Researcher: The target is prefoldin subunit beta: MEMDQETQAKIQELQSYEQNLQALLMQKQAFQMELSETENALKEITSSNEDVFKIVGNIMIKSDKNKIEEDLRKKKDLMDLRLKSIEKQEADLAKQADELKKEVMKKIK
The starting binder is a nanobody: QVQLQESGGGLVQPGGSLRLSCAASGSLLSFEIFGWYRQPPGKQREWVATIGRHGSTAYADSVKGRFAISRDNAKNTVYLQMNDLKPEDTAVYYCNAADFFSDSWGQGTQVTVSS

Modelled complex:
């Protein structure tokens, strides 16, 4: 039995929403991993009196601890904002998918 | 903001192959994730494949085993190898790059699979 054309299109749209949600989850995971690395670096730099070095090319250079810490905090703040933006996109898309799913379920016994 | 340019689209018969390229105007190492998306006629854009900074990949179920995403950091290019193409793969294919500050999208390349 053929489903009506409008319902078939909504099912295909729902599949696209679900694929796009998977893409957002992959993006979120990649950014969360980078944030975790940044937080670990901040923890190490703030809990240690040891000198700080950074790698430029294949050379290790002694660096200003306060400037490195400041740069890491700015990076962390931007990462937090980006992750919140991704979470909002994820929530909005999930809401749209759920609403469409309810519409489809009404038309199917 | 990086500029992305897709190429390699075209007309192909079912079962055929195409390789899409996405050339970036800057280093690929500046981005956490690259992706390929497609927009079939009359439908919303949908995710196809993703490759991370360290080479990890993921694919939509509809293309697993047929498509392969890869990257060449020296050429600042991401690729999508498409094998065993089907009529439902007909779409405009878009490249996407994301970092913590922005998303960048290409203008798209048309892929048409028709007998």
């Amino acid at each position: 039995m053929e489903m009506d054309q409008e319902t078939q299109a909504k099912i295909q749209e729902l599949q696209s929403y679900e694929q796009n949600l998977q893409a957002l989850l992959m993006q979120k995971q990649a950014f969360q991993m980078e944030l975790s690395e940044t937080e670990n670096a901040l923890k190490e730099i703030t809990s240690s009196n040891e000198d700080v070095f950074k790698i430029v090319g294949n050379i290790m250079i002694k660096s200003d601890k306060n400037k490195i810490e400041e740069d890491l905090r700015k990076k962390k703040d931007l990462m937090d904002l980006r992750l919140k933006s991704i979470e909002k996109q994820e929530a909005d898309l999930a809401k749209q998918a759920d609403e469409l799913k309810k519409e489809v379920m009404k038309k199917i016994k | 903001q990086v500029q992305l340019q897709e190429s390699g689209g075209g007309l192909v018969q079912p079962g055929g192959s195409l390789r899409l390229s996405c050339a970036a105007s800057g280093s690929l190492l500046s981005f956490e994730i690259f992706g390929w998306y497609r927009q079939p006629p009359g439908k919303q854009r949908e995710w196809v494949a993703t490759i991370g900074r360290h080479g990890s990949t993921a694919y939509a179920d509809s293309v697993k085993g047929r498509f392969a995403i890869s990257r060449d950091n020296a050429k600042n290019t991401v690729y999508l190898q498409m094998n065993d193409l089907k009529p439902e793969d007909t779409a405009v294919y878009y490249c996407n790059a994301a970092d913590f500050f922005s998303d960048s999208w290409g203008q798209g390349t048309q892929v048409t699979v028709s007998s």
Where do they meet?

Modeller: On the target's helices. The nanobody's framework, notably Trp47, lies along the target from Gln12 to Ala23. Its CDR loops cover target Met26 to Glu34, and CDR3 also reaches target Leu78, Met79 and Arg82. Numbering is sequential along each chain, with no antibody scheme. All structures and binding outcomes here are computed predictions, not measurements.

Researcher: Take glutamate 32 to tyrosine with arginine 53 to lysine. Gain, loss or neutral?

Modeller: Binder Glu32, in CDR1, rests against target Phe31 and the like-charged Glu34, which binder Arg53 in CDR2 just grazes. A large predicted loss. No reliable pose emerges, so contacts cannot explain it, and neither edit can be singled out.

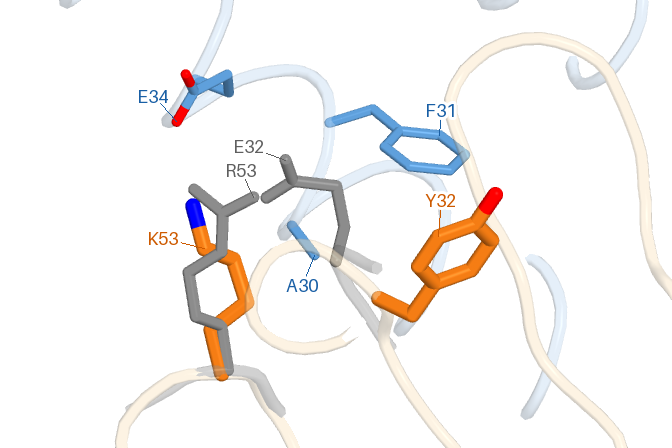
Glutamate 32 to tyrosine and arginine 53 to lysine are laid onto the earlier pose, with old side chains gray, new ones orange, and target Ala30, Phe31 and Glu34 blue. In every panel, a dashed line is a polar contact in that particular model; the text follows the consensus of the predictions, so the two can differ.

Researcher: Does the phenylalanine 100 to glutamine variant outperform the starting design?

Modeller: Binder Phe100, in CDR3, sits against target Phe31, Glu34 and Met79. No, it is predicted to underperform badly. Its placement is uncertain, but a polar amide probably suits this largely greasy patch poorly.

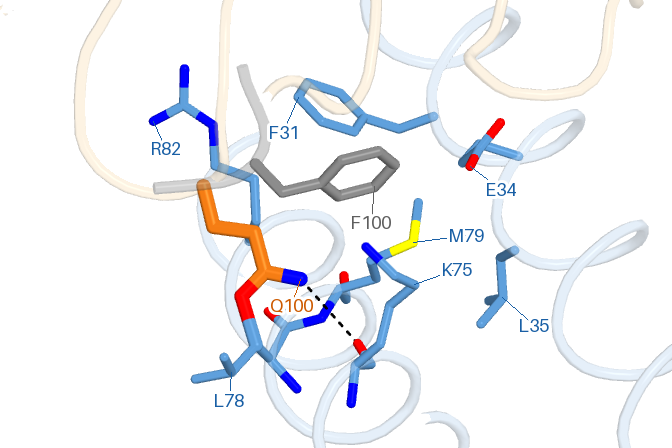
Phenylalanine 100 to glutamine is shown near target Phe31, Glu34 and Met79.

Researcher: What's glutamate 32 to methionine likely to do to binding?

Modeller: It replaces the acid beside target Phe31 and Glu34, and is expected to diminish binding sharply. There is no dependable pose to interpret. Removing the like-charge pairing is apparently not enough in this design.

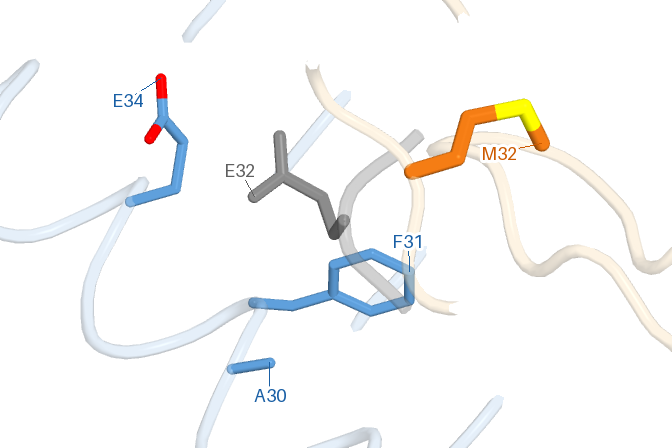
Glutamate 32 to methionine is laid onto the earlier pose beside target Phe31 and Glu34.

Researcher: Would adopting isoleucine 33 to leucine with phenylalanine 100 to valine improve our hit?

Modeller: Binder Ile33, in CDR1, touches target Met26 and Gln27, while binder Phe100 meets target Phe31, Glu34 and Met79. Yes, a predicted improvement, and both edits carry forward. Binder Leu33 now lies on target Gln27 and Ala30, and binder Val100 on target Lys75 and Met79. Binder Trp47 gains target Met26, while binder Tyr37 loses target Ala23. Reshaping both side chains while keeping them hydrophobic may seat the nanobody better, though the credit cannot be divided.

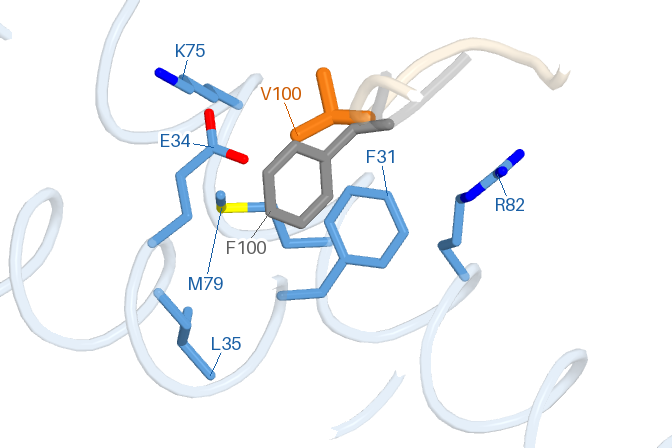
Phenylalanine 100 to valine is shown near target Phe31, Lys75 and Met79.

Researcher: How does glutamate 32 to alanine with serine 102 to leucine look for binding?

Modeller: Binder Glu32 still meets target Phe31 and Glu34, and binder Ser102, in CDR3, brushes target Arg82. Poor; predicted binding deteriorates. Both replacements keep those contacts, and binder Arg53 even gains a salt bridge to target Glu34, so the contacts leave the decline unexplained.

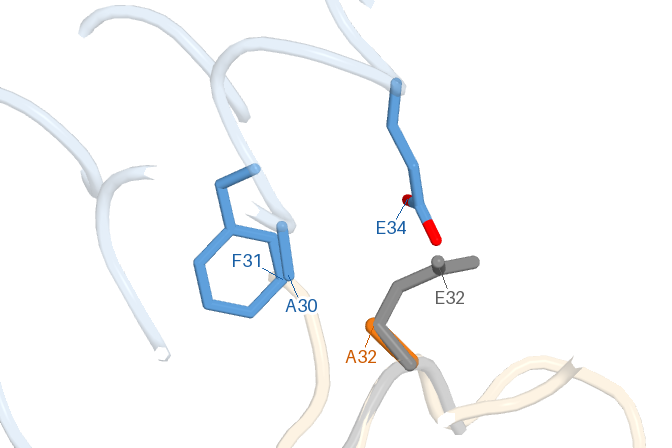
Glutamate 32 to alanine is shown with target Ala30, Phe31 and Glu34.

Researcher: How would you label glutamate 32 to leucine: gain, loss or neutral?

Modeller: The glutamate's neighbours are again target Phe31 and Glu34. A large computed loss. Leucine touches both, binder Arg53 pairs with target Glu34, and binder Ala98 meets target Phe31. However, framework residues Lys43, Glu46 and Trp47 lose hydrogen bonds to target Gln12, Ser16 and Gln19, respectively. A closer fit at the loops may come at the framework's expense.

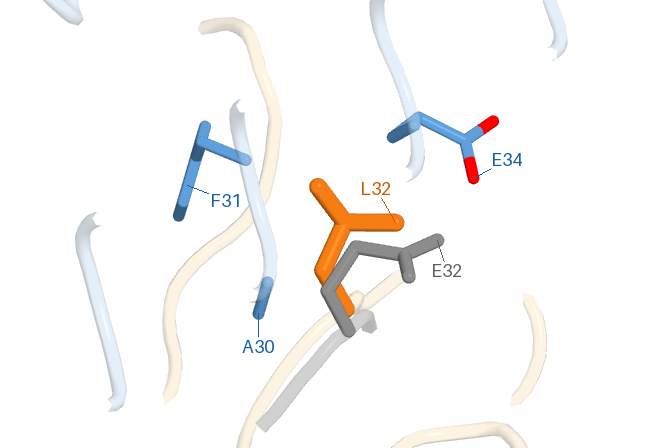
Glutamate 32 to leucine is shown with target Ala30, Phe31 and Glu34.

Researcher: Is it fair to say alanine 98 to valine outperforms the best design so far?

Modeller: Binder Ala98, in CDR3, only skims target Gln27, Phe31 and Arg82. Yes, the variant is predicted to do better, and the edit is kept. Valine settles against target Gln27 and Phe31, and binder Glu46 adds packing against target Ser16. The two extra methyl groups plausibly fill space that alanine leaves open.

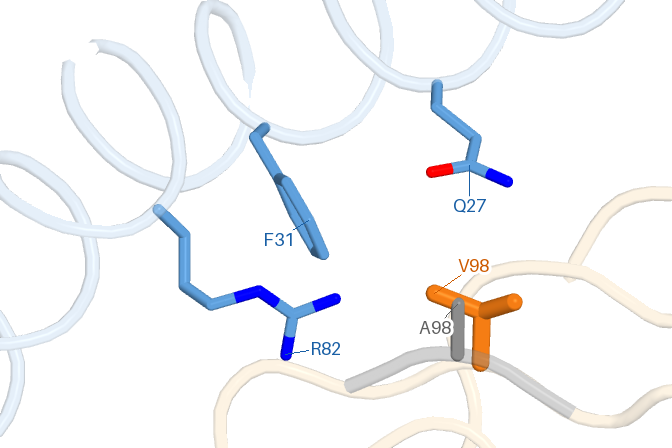
Alanine 98 to valine is shown with target Gln27, Phe31 and Arg82.

Researcher: What are glutamate 32 to tyrosine and valine 100 to lysine likely to do together?

Modeller: Binder Glu32 now leans on target Glu34. Binder Val100 contacts target Lys75, Leu78 and Met79, and its backbone hydrogen-bonds to target Arg82. They are expected to diminish binding. The tyrosine reaches target Phe31, Glu34 and Met79, but the lysine keeps only Met79. A positive charge near target Lys75 and Arg82 may be unwelcome, although the tyrosine could also contribute.

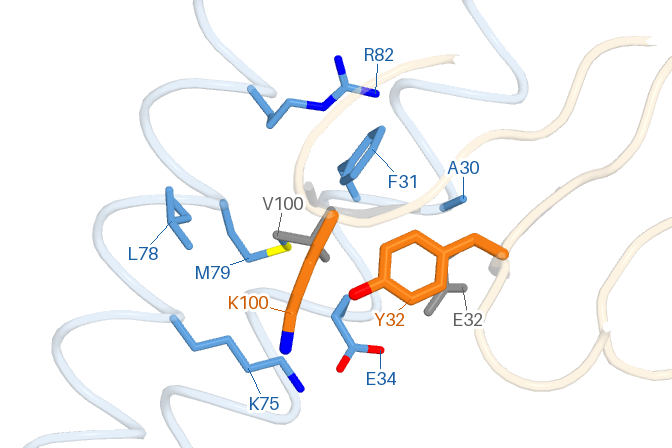
Valine 100 to lysine and glutamate 32 to tyrosine are shown near target Phe31, Glu34, Lys75 and Met79.

Researcher: Would switching to arginine 53 to leucine with aspartate 103 to serine improve our hit?

Modeller: Binder Arg53 lightly touches target Glu34, and binder Asp103, in CDR3, forms a salt bridge with target Arg82. No, a major predicted setback. No convincing pose results. Serine cannot supply that charge pairing, which may matter, but the two edits are not separated.

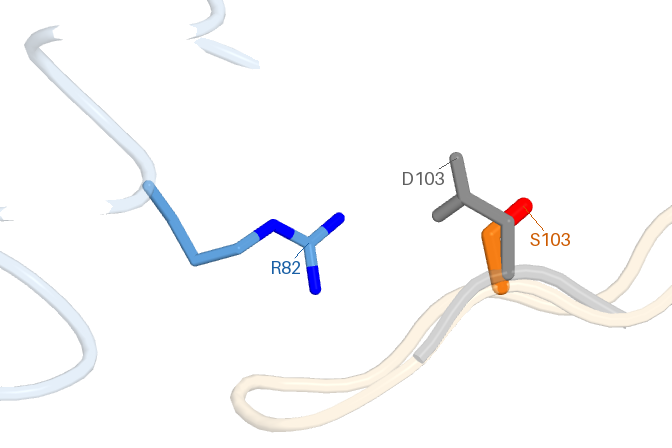
Aspartate 103 to serine is laid onto the earlier pose beside target Arg82.

Researcher: How does threonine 50 to isoleucine look?

Modeller: Binder Thr50, in CDR2, just reaches target Met26. Very poor; modelled binding falls steeply. Isoleucine only grazes target Met26 and Gln27. Binder Tyr37 and His54 gain hydrogen bonds to target Gln27 and Glu37, but binder Glu46, Trp47 and Val98 lose packing against target Ser16, Met26 and Gln27. Binder Arg53 also nears the like-charged target Lys75. The larger side chain seems to shift the interface without filling it.

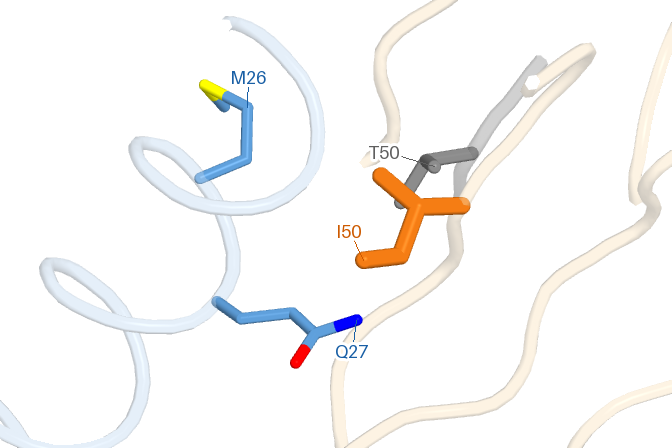
Threonine 50 to isoleucine is shown with target Met26 and Gln27.

Researcher: Gain, loss or neutral for leucine 33 to valine with alanine 58 to valine?

Modeller: Binder Leu33 lies on target Gln27 and Ala30, and binder Ala58, in CDR2, on target Met26. A large predicted loss. With no trustworthy pose, the cause is conjecture: valine could be too short at 33, too bulky at 58, or both.

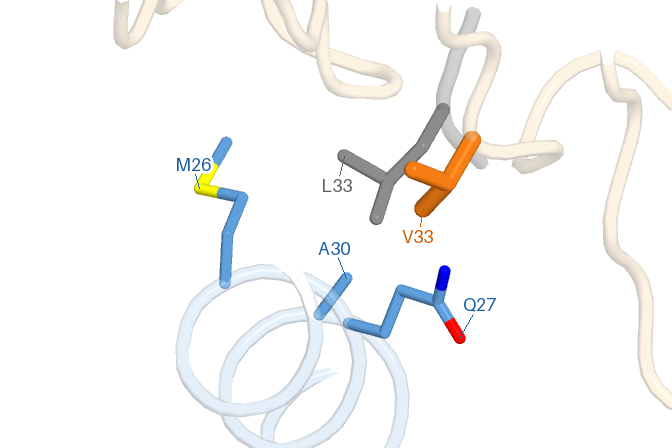
Leucine 33 to valine is shown with target Met26, Gln27 and Ala30.

Researcher: Does valine 100 to aspartate outperform the best design so far?

Modeller: That valine nestles against target Lys75, Leu78 and Met79, with its backbone bonded to target Arg82. No, the variant is predicted to fall far behind, and it cannot be placed reliably. Despite the positive residues nearby, this position probably needs a nonpolar side chain, which also fits the glutamine and lysine variants.

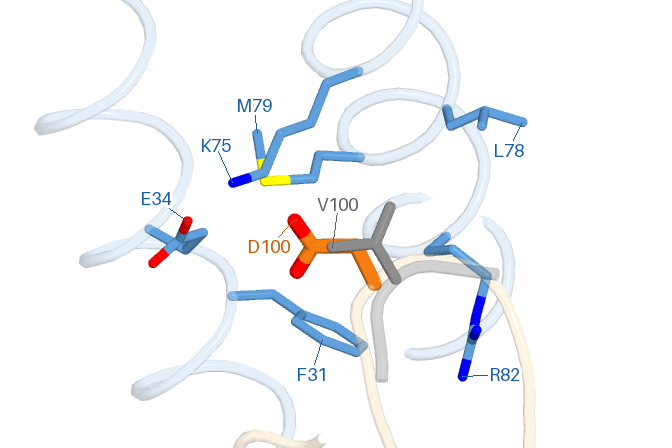
Valine 100 to aspartate is laid onto the earlier pose near target Lys75, Leu78, Met79 and Arg82.

Researcher: What's leucine 33 to alanine with tyrosine 59 to phenylalanine likely to do?

Modeller: Binder Leu33 covers target Gln27 and Ala30, while binder Tyr59, in CDR2, has a glancing contact with target Gln22. The pair is expected to weaken binding greatly. No clear pose emerges. Both variants that shorten binder Leu33 fare badly, suggesting its reach matters, but each carries a second edit.

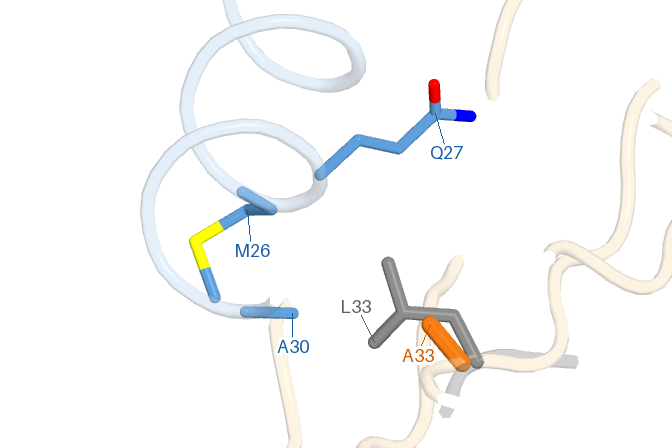
Leucine 33 to alanine is shown with target Met26, Gln27 and Ala30.

Researcher: Would glutamate 32 to lysine with aspartate 103 to glutamate give us a better hit?

Modeller: Binder Glu32 abuts target Glu34, and binder Asp103 pairs with target Arg82. No, a severe setback in the prediction. The lysine finds no stable contact, despite the opposite charge on offer. The new glutamate merely brushes target Arg82, and binder Val98 loses target Gln27. The salt bridge may depend on side-chain length as well as charge, though either edit could be responsible.

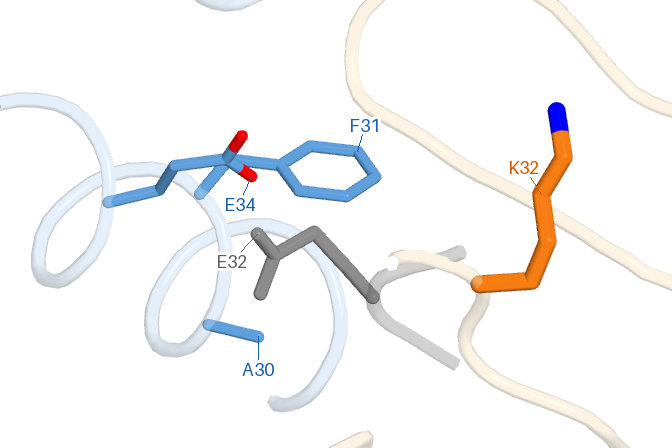
Glutamate 32 to lysine is shown with target Ala30, Phe31 and Glu34.

Researcher: How does threonine 50 to valine with tyrosine 59 to histidine look?

Modeller: Binder Thr50 and Tyr59 make only faint contact with target Met26 and Gln22, respectively. Poor; predicted binding deteriorates greatly. The valine presses against target Met26 and the histidine still skims target Gln22. Meanwhile, binder Val98 loses target Gln27, and binder Val100 loses its backbone hydrogen bond to target Arg82. The disturbance to CDR3 may outweigh the local gain.

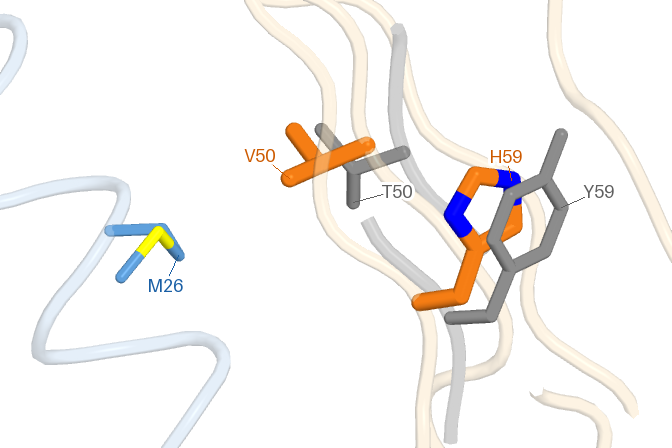
Threonine 50 to valine and tyrosine 59 to histidine are shown with target Met26.

Researcher: Label glutamate 32 to leucine, made on the best design so far: gain, loss or neutral?

Modeller: Here binder Glu32 sits against target Glu34, acid beside acid. A predicted gain, and the edit carries forward. Leucine lies against target Phe31 and Glu34 without that repulsion, and this time the framework keeps its hydrogen bonds. The earlier, much worse leucine variant differs only in having alanine at binder position 98. Valine there may steady the pose enough for leucine to help.

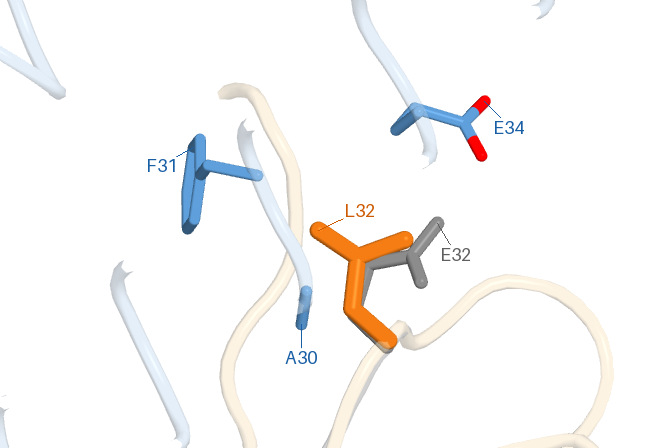
Glutamate 32 to leucine is shown beside target Ala30, Phe31 and Glu34.

Researcher: Does leucine 28 to isoleucine with phenylalanine 31 to isoleucine outperform that design?

Modeller: The binder's own Leu28 and Phe31, both in CDR1, have no lasting contact with the target. No, predicted performance is on par, and neither edit is kept. The isoleucines also stay clear, which probably explains the tolerance. The salt bridge from binder Asp103 to target Arg82 disappears, so it may not be indispensable.

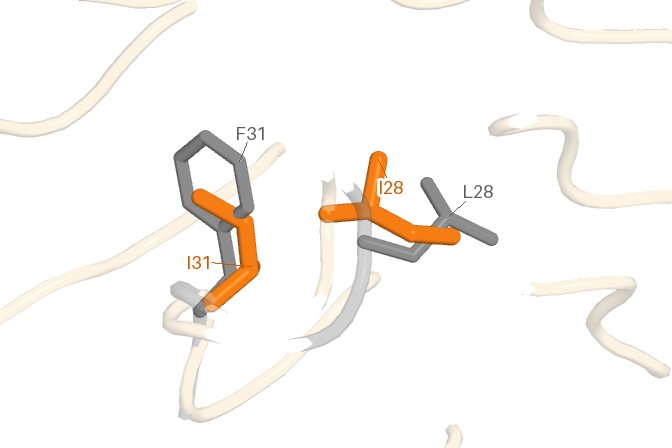
Leucine 28 to isoleucine and phenylalanine 31 to isoleucine are shown, with no target residue close enough to draw.

Researcher: What's aspartate 99 to tryptophan with aspartate 103 to histidine likely to do?

Modeller: Both CDR3 aspartates hold target Arg82, Asp99 through its backbone and Asp103 through a salt bridge. Predicted binding drops sharply, and no credible pose remains. Trading two acids for bulky rings may remove attraction to the arginine or reshape the loop; their separate effects are unknown.

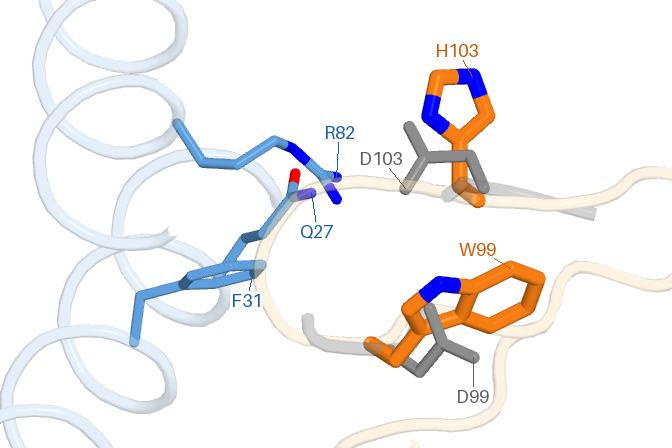
Aspartate 99 to tryptophan and aspartate 103 to histidine are laid onto the earlier pose near target Gln27, Phe31 and Arg82.

Researcher: Would swapping in the alanine 58 to serine variant improve our hit?

Modeller: Binder Ala58 rests on target Met26. No, it is predicted to be a lateral change, so alanine stays. Serine keeps the same contact, probably because it is nearly as small.

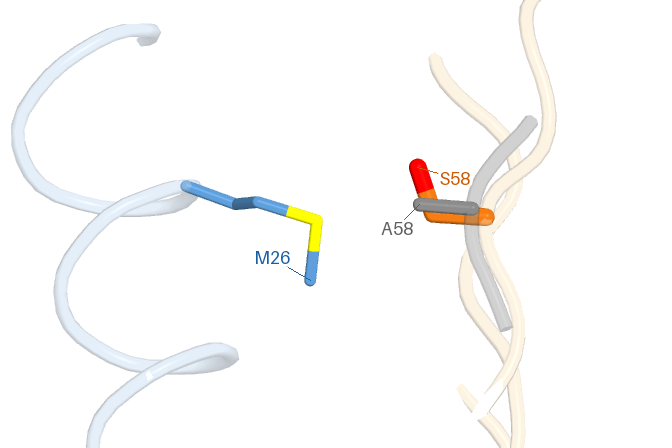
Alanine 58 to serine is shown with target Met26.

Researcher: Which design comes out best overall?

Modeller: This one: QVQLQESGGGLVQPGGSLRLSCAASGSLLSFLLFGWYRQPPGKQREWVATIGRHGSTAYADSVKGRFAISRDNAKNTVYLQMNDLKPEDTAVYYCNAVDVFSDSWGQGTQVTVSS
It combines glutamate 32 to leucine, isoleucine 33 to leucine, alanine 98 to valine and phenylalanine 100 to valine. It is predicted to bind far better than the start, with moderate confidence in the modelled interface.

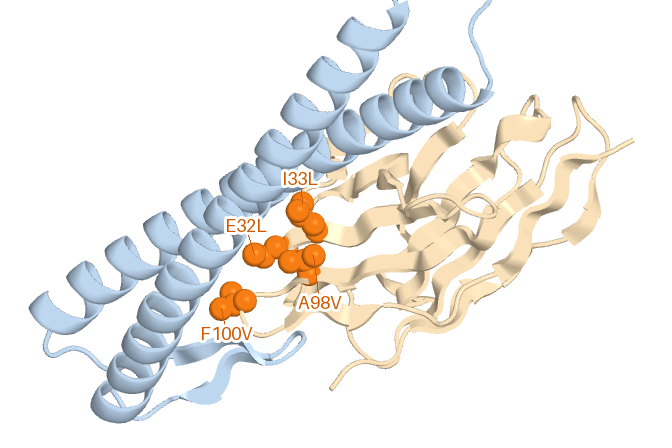
The whole final complex is shown with the target pale blue, the binder pale orange and the side chains that differ from the start as orange spheres.

Researcher: What does this target want from a binder?

Modeller: The predictions favor medium-sized aliphatic side chains in the loops: binder Leu32 on target Phe31 and Glu34, binder Leu33 on target Gln27 and Ala30, binder Val98 on target Phe31, and binder Val100 on target Lys75, Leu78 and Met79. Context matters, since leucine at 32 helps only with valine at 98, and the edits at 33 and 100 are supported only as a pair.

Around these, they favor keeping the polar contacts: the backbones of binder Asp99 and Val100 and the acid of Asp103 on target Arg82, and binder Arg53 paired with target Glu34. The framework from Lys43 to Trp47 holds the other end, along target Gln12 to Met26. Binder position 50 does best as threonine among the variants tried, and position 58 accepts alanine or serine.

The predictions disfavor polar or charged side chains at binder position 100 and, on the evidence of paired edits only, shortening Leu33 or replacing the CDR3 aspartates. They also weigh against gaining a local contact at the cost of framework or CDR3 contacts elsewhere.